# Reading a nanobody interface with a bacterial rRNA maturation factor

The starting design is a nanobody that sits against the helices and neighbouring loops of a bacterial rRNA maturation factor, using all three CDRs and part of its framework.

Target sequence: MIKVLVTKQSNYPVKVPAIKKKLADFFTQKGIVSDAEVTVAIVGEKKMKEIGAKYLKDGKLHNVLSFVAEDVKGKFVYPPDDKIRLGEIIVCYPVAVKESIEEGVLIDERVYELIEHGALHLLGFHHEDQV

Starting nanobody: EVQLVESGGGLVKPGGSLRLSCAASGFTFSSYVMAWFRQAPGKEREFVSAILPDGEAIYADSVKGRFTISRDNAKNSLYLQMNSLRAEDTAVYYCAAFPLYRRDSLSPPPDVWGQGTLVTVSS

Predicted structure:
């Protein structure tokens, strides 16, 4: 079973149940059949710039970022019966809105497109199906 | 039924200020993101600013710090305060409305656009 945790900074209007279902179905379709967990964080511009400065050292505003679970080191204690932790997907809602308006797509659709892009990045990092 | 009418355009000197208004009817801010676009002669229409239902504002880099978007829910009105105007701000400014998500209907909700208001910044 794939557990999707969604957190929102501020009162961003997204359909959380739809995001959870679509993303869980996406990972299942990509072959994740074990018990797994992924976190989606929907943030504003200020928070995304902070993340970009801290972890990418570029200070730029990103539409989506993703981090595998092992990038979260330190004093964090995981439960003994660990699920597969795919990582964290971080979407900047204001940037998603701007892009959707510029590209002529629905805001809800663009938000999910960015989430799925981050999910693909996590799968490339976790699966490493290189030749 | 859904209608957007811009006003407040005019001629202004560089460094001056102007306030645009947009009267909206047929929808509410809780259902739409409101935005300003502009189109200079011979150029593509470009994003200027948007305001989310909760009041959070989004700005193009070229106007950030000079323009302030706002809304008045009681009057179904959108505003753009433009300060420190420059020659490159000369354009027709459009009010636009964008839905947040697809409805269950088989028809996508249409984008709504006004007819525009001309802003001229001349030296």
């Amino acid at each position: 079973m794939i557990k999707v945790l969604v957190t929102k900074q501020s009162n961003y209007p997204v359909k959380v149940p739809a995001i959870k279902k679509k993303l869980a179905d996406f990972f299942t379709q990509k072959g994740i059949v074990s018990d797994a967990e992924v976190t989606v964080a929907i943030v504003g511009e200020k928070k995304m710039k902070e993340i970009g400065a801290k972890y990418l050292k570029d200070g730029k505003l990103h539409n989506v970022l993703s981090f595998v679970a092992e990038d979260v080191k330190g004093k964090f204690v995981y439960p003994p019966d660990d699920k597969i932790r795919l990582g964290e997907i971080i979407v900047c809602y204001p940037v998603a809105v701007k892009e959707s308006i510029e590209e002529g797509v629905l805001i809800d659709e663009r938000v999910y497109e960015l989430i799925e892009h981050g999910a693909l990045h996590l799968l490339g990092f976790h699966h490493e199906d290189q030749v | 039924e859904v209608q957007l009418v811009e006003s407040g355009g005019g001629l202004v000197k560089p460094g001056g200020s102007l306030r645009l208004s947009c009267a909206a009817s047929g929808f509410t801010f809780s259902s739409y993101v409101m935005a300003w676009f502009r189109q200079a002669p011979g150029k593509e229409r470009e994003f200027v600013s948007a305001i989310l239902p909760d009041g959070e504002a989004i700005y193009a880099d070229s106007v950030k710090g000079r323009f302030t978007i706002s809304r008045d829910n009681a009057k179904n009105s959108l505003y753009l305060q433009m300060n420190s105007l420059r020659a490159e701000d000369t354009a027709v400014y459009y009010c636009a409305a964008f839905p947040l998500y697809r409805r269950d209907s088989l028809s996508p909700p249409p984008d709504v656009w006004g007819q525009g208001t001309l802003v001229t910044v001349s030296s």

Numbering is sequential along each chain, with no antibody scheme. The nanobody's Val33, Phe37, Phe47, Leu52, Ile58 and Phe98 cover the target's helical face from Tyr93 to Glu102. In CDR2, Leu52 and Glu56 meet the target's loop residue Tyr12. In CDR3, Leu100, Tyr101 and Arg102 span the target's Pro13 and Lys15 on one side and Leu106, Asp108 and Glu109 on the other.

All structures and effects here come from comparing computed models, and nothing is measured. Each mutant is compared with the parent sequence, meaning the best design at that point.

## E56R

Predicted binding is far weaker. In the parent sequence, Glu56 of CDR2 both hydrogen bonds to the target's Tyr12 and rests against it. Arginine reverses the charge and replaces a hydrogen bond acceptor with a longer donor, which probably spoils that pairing. The mutant cannot be placed reliably, so its contacts are unknown.

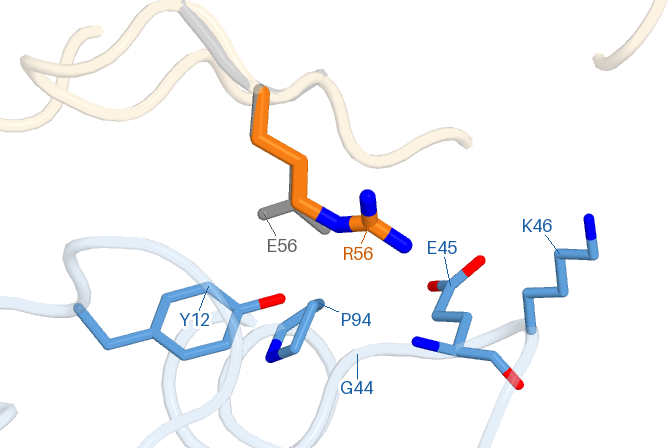
E56R laid onto the parent pose near target Tyr12, Glu45 and Pro94, with the old side chain gray, the new one orange and target residues blue. Each close-up shows one of several predicted models, with close polar atoms joined by dashes; the description keeps to bonds found in a majority of the models.

## L100D

This CDR3 mutation is predicted to impair binding severely. Leu100 lies against the target's Pro13, while its backbone hydrogen bonds to that of Asp108. No dependable pose emerges with aspartate, but putting a charge against a nonpolar proline ring is likely to be costly.

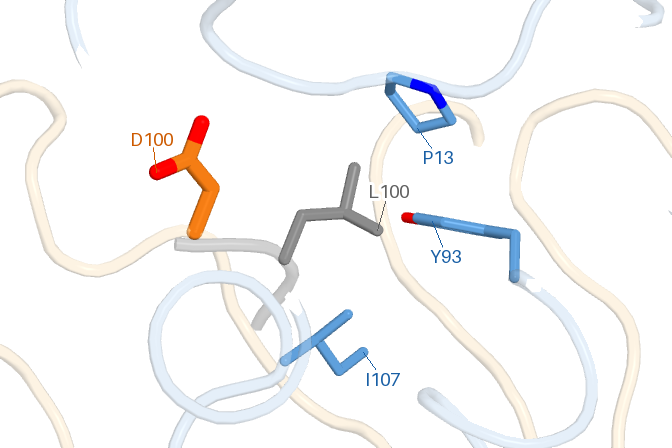
L100D overlaid on the parent pose, beside target Pro13, Tyr93 and Ile107.

## L100M

The modelled interface deteriorates sharply with methionine as well. Its position on the target is uncertain, so leucine's contact with Pro13 may or may not survive. Methionine is nonpolar but longer and more flexible, which suggests that hydrophobicity alone is not enough here.

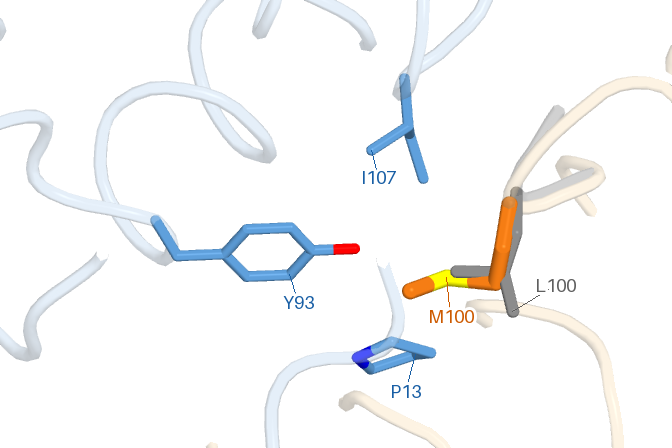
L100M with target Pro13, Tyr93 and Ile107.

## I58L

Swapping isoleucine for its isomer is predicted to be harmful. Ile58 in CDR2 nestles against Pro94, Val97 and Lys98 on the target helix. Leucine moves the branch one carbon outward, plausibly losing that fit, although the model is too uncertain to show how.

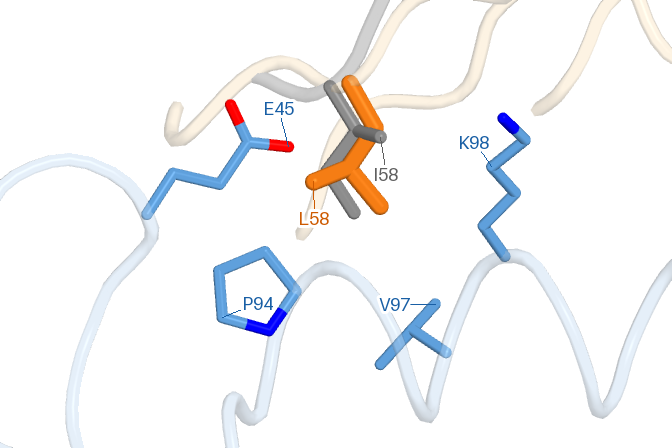
I58L among target Glu45, Pro94, Val97 and Lys98.

## E56Y

Tyrosine here is predicted to destabilize the complex greatly. It could in principle stack or hydrogen bond with the target's Tyr12, yet no convincing arrangement appears. Taken with E56R, this suggests that bulkier groups cannot reproduce what the glutamate does against Tyr12.

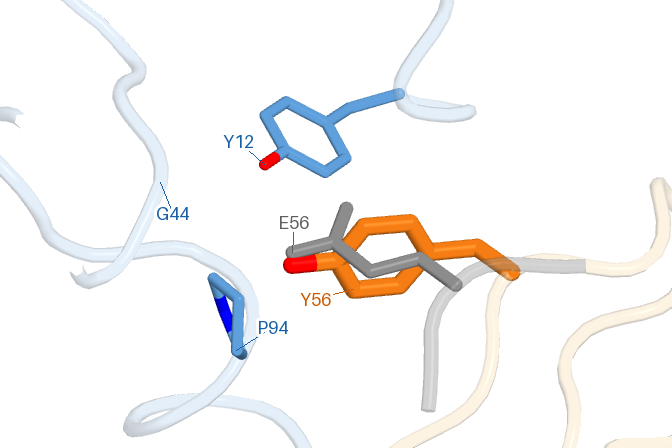
E56Y near target Tyr12, Gly44 and Pro94.

## L100V

Predicted binding is stronger, and L100V enters the parent sequence. Valine keeps the contact with the target's Pro13, though the backbone bond to Asp108 is not seen in this comparison. Next door, the nanobody's Tyr101 gives up target Asp108, gaining contact with Pro13 and a hydrogen bond to the Val14 backbone. Framework Phe47 also picks up target Ile101. A shorter nonpolar side chain may let the surrounding residues settle more snugly.

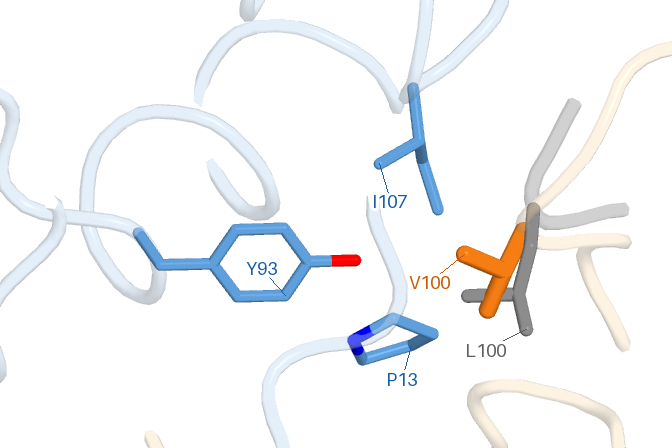
L100V beside target Pro13, Tyr93 and Ile107.

## I58N

The modelled interface deteriorates badly. Asparagine puts a polar amide where isoleucine meets the target's Pro94, Val97 and Lys98, and the mutant has no trustworthy pose. Since leucine also falls short, this site seems to need both nonpolar character and isoleucine's shape.

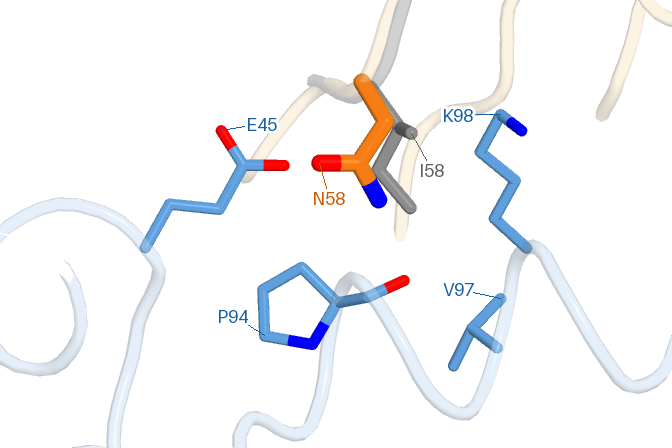
I58N laid onto the parent pose, with target Glu45, Pro94, Val97 and Lys98.

## Y101F

Removing this CDR3 hydroxyl is predicted to improve binding, so Y101F is carried forward. Tyrosine touches the target's Pro13, Val14 and Lys15 and hydrogen bonds to the Val14 backbone. Phenylalanine loses the bond, keeps all three contacts and adds Asp108. Elsewhere, nanobody Arg102 loses its packing against target Glu109, as does nanobody Pro108 against target Leu106. The ring's fit apparently matters more than the hydrogen bond, which may barely repay the cost of taking a hydroxyl out of water.

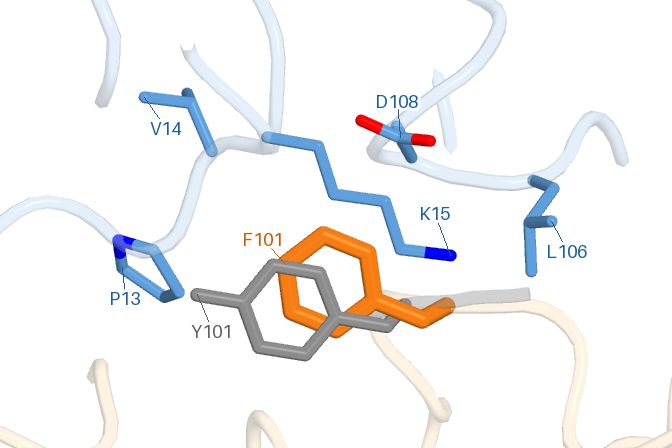
Y101F with target Pro13, Val14, Lys15, Leu106 and Asp108.

## P99A

Predicted binding becomes much weaker. Proline and alanine both only graze the target's Leu106 and Ile107, so direct contacts do not explain it. However, the nanobody's Phe47 loses contact with target Ile101 and Glu102. Proline restricts the backbone, and it may hold CDR3 in a shape that seats the whole nanobody.

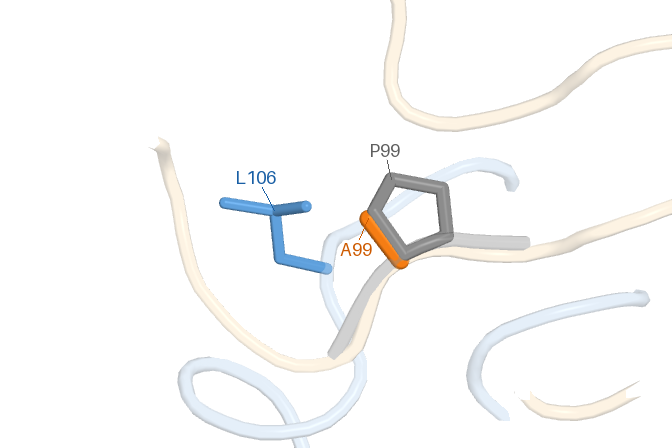
P99A near target Leu106.

## F101M

Methionine is predicted to impair binding. It retains phenylalanine's contacts with the target's Pro13, Val14 and Lys15 but drops Asp108. The neighbouring Arg102 gains backbone hydrogen bonds to target Lys15 and Asp108, evidently without making up the difference. A flat ring probably fills this space better than a flexible chain.

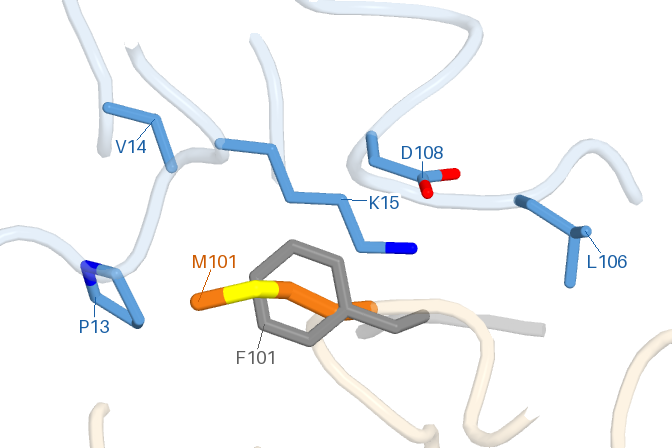
F101M among target Pro13, Val14, Lys15, Leu106 and Asp108.

## D111A

This mutation is predicted to be harmless, with binding essentially unchanged. Neither aspartate nor alanine at this CDR3 position makes a lasting contact with the target, which fits the neutral result. The parent sequence keeps Asp111.

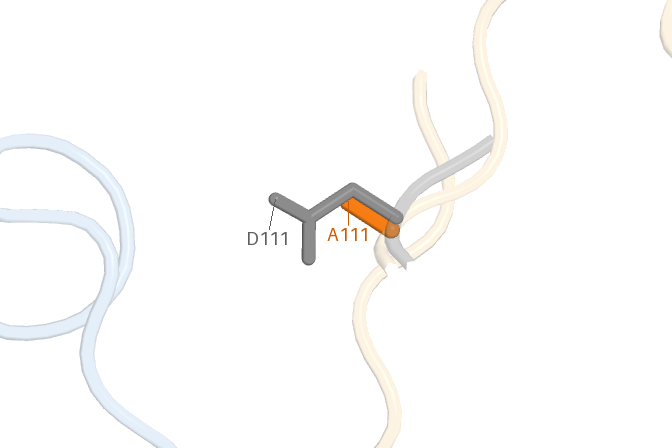
D111A, with no target residue close enough to be drawn.

## V33P

Proline in CDR1 is predicted to be very harmful. Val33 bridges the target's Val97 and Ile107, whereas the mutant cannot be positioned with any certainty. Proline is also nonpolar, but it removes a backbone NH and constrains the chain, so it may distort the support for this contact.

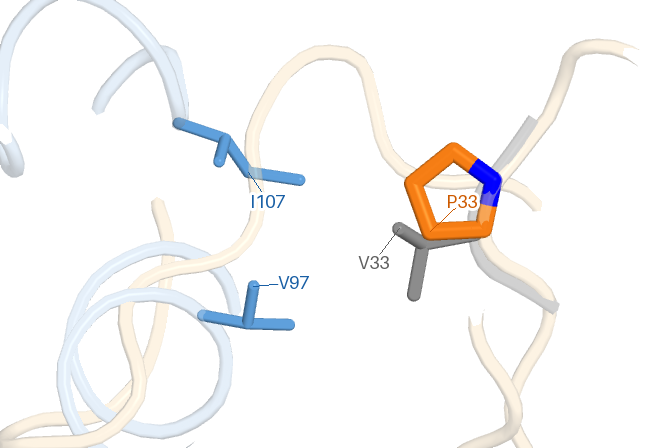
V33P overlaid on the parent pose, with target Val97 and Ile107.

## V100Y

Predicted binding is far weaker with tyrosine. In the current parent sequence, Val100 touches the target's Pro13 and Ile107, and the backbone bond to Asp108 is present. The mutant's contacts are unresolved, but a large ring probably crowds a site where valine outperforms leucine and methionine.

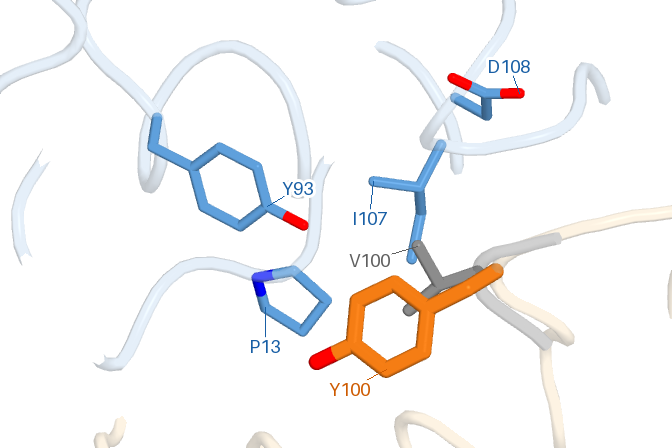
V100Y beside target Pro13, Tyr93, Ile107 and Asp108.

## V100D

Aspartate is again predicted to destabilize the complex severely, and it yields no reliable pose. It is close to valine in size, so the likely problem is burying a carboxylate against the target's Pro13 and Ile107, with the acidic Asp108 nearby. Being small is apparently not sufficient either.

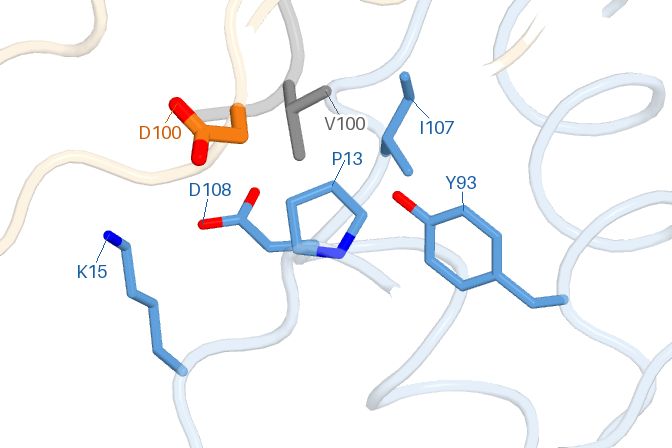
V100D with target Pro13, Lys15, Tyr93, Ile107 and Asp108.

## D54N

The modelled interface improves, and D54N is kept. Asp54 in CDR2 hydrogen bonds to the target's Ser10, while asparagine only brushes Ser10, Asn11 and Tyr12. Those contacts do not account for the gain. One possibility is that a neutral amide is easier to shield from water at the edge of the interface.

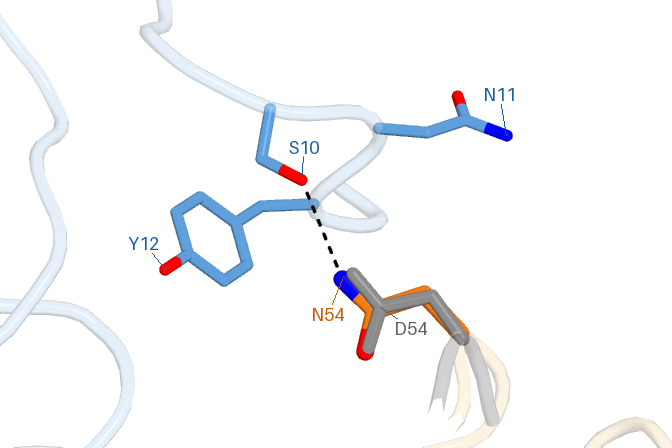
D54N near target Ser10, Asn11 and Tyr12.

## The final design and what this target wants

The best design overall is D54N + L100V + Y101F. It has a confidently modelled interface and far stronger predicted binding than the start.

Final nanobody: EVQLVESGGGLVKPGGSLRLSCAASGFTFSSYVMAWFRQAPGKEREFVSAILPNGEAIYADSVKGRFTISRDNAKNSLYLQMNSLRAEDTAVYYCAAFPVFRRDSLSPPPDVWGQGTLVTVSS

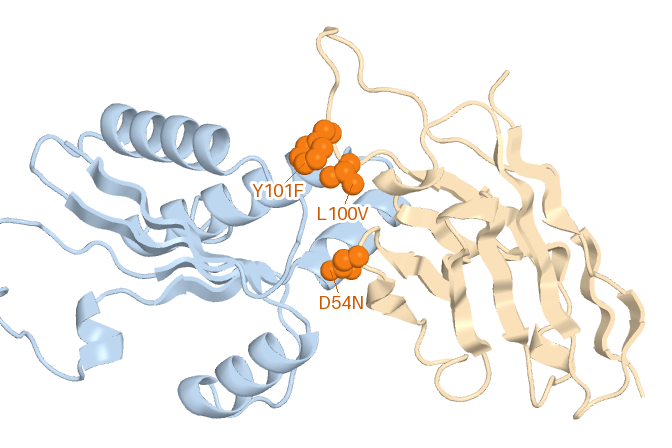
The final complex, with the target pale blue, the nanobody pale orange and the side chains of D54N + L100V + Y101F as orange spheres.

The predictions favor a closely fitted nonpolar surface over the target's helices. Nanobody Phe37, Phe47 and Phe98 gather around target Ile101, Val33 covers Val97 and Ile107, and Ile58 fits against Pro94, Val97 and Lys98. Target Tyr12 is met by Leu52 and by Glu56, where a hydrogen bonding carboxylate is preferred to either replacement tried. Nearby, position 54 does better with a neutral amide than with an acid.

In CDR3, the models favor proline at 99, a compact hydrophobic residue at 100 against target Pro13 and Ile107, and a plain aromatic ring at 101 between target Pro13 to Lys15 and Asp108. In the final model, nanobody Arg102 forms a salt bridge with target Glu109, and Pro108 touches target Leu106. These two, Leu52 and the phenylalanines around Ile101 are never mutated, so their importance is inferred from contacts alone.

The changes to avoid, by these predictions, are charge or extra bulk at 100, arginine or tyrosine at 56, altered branching or polarity at 58, proline at 33, and loss of the proline at 99 or the ring at 101.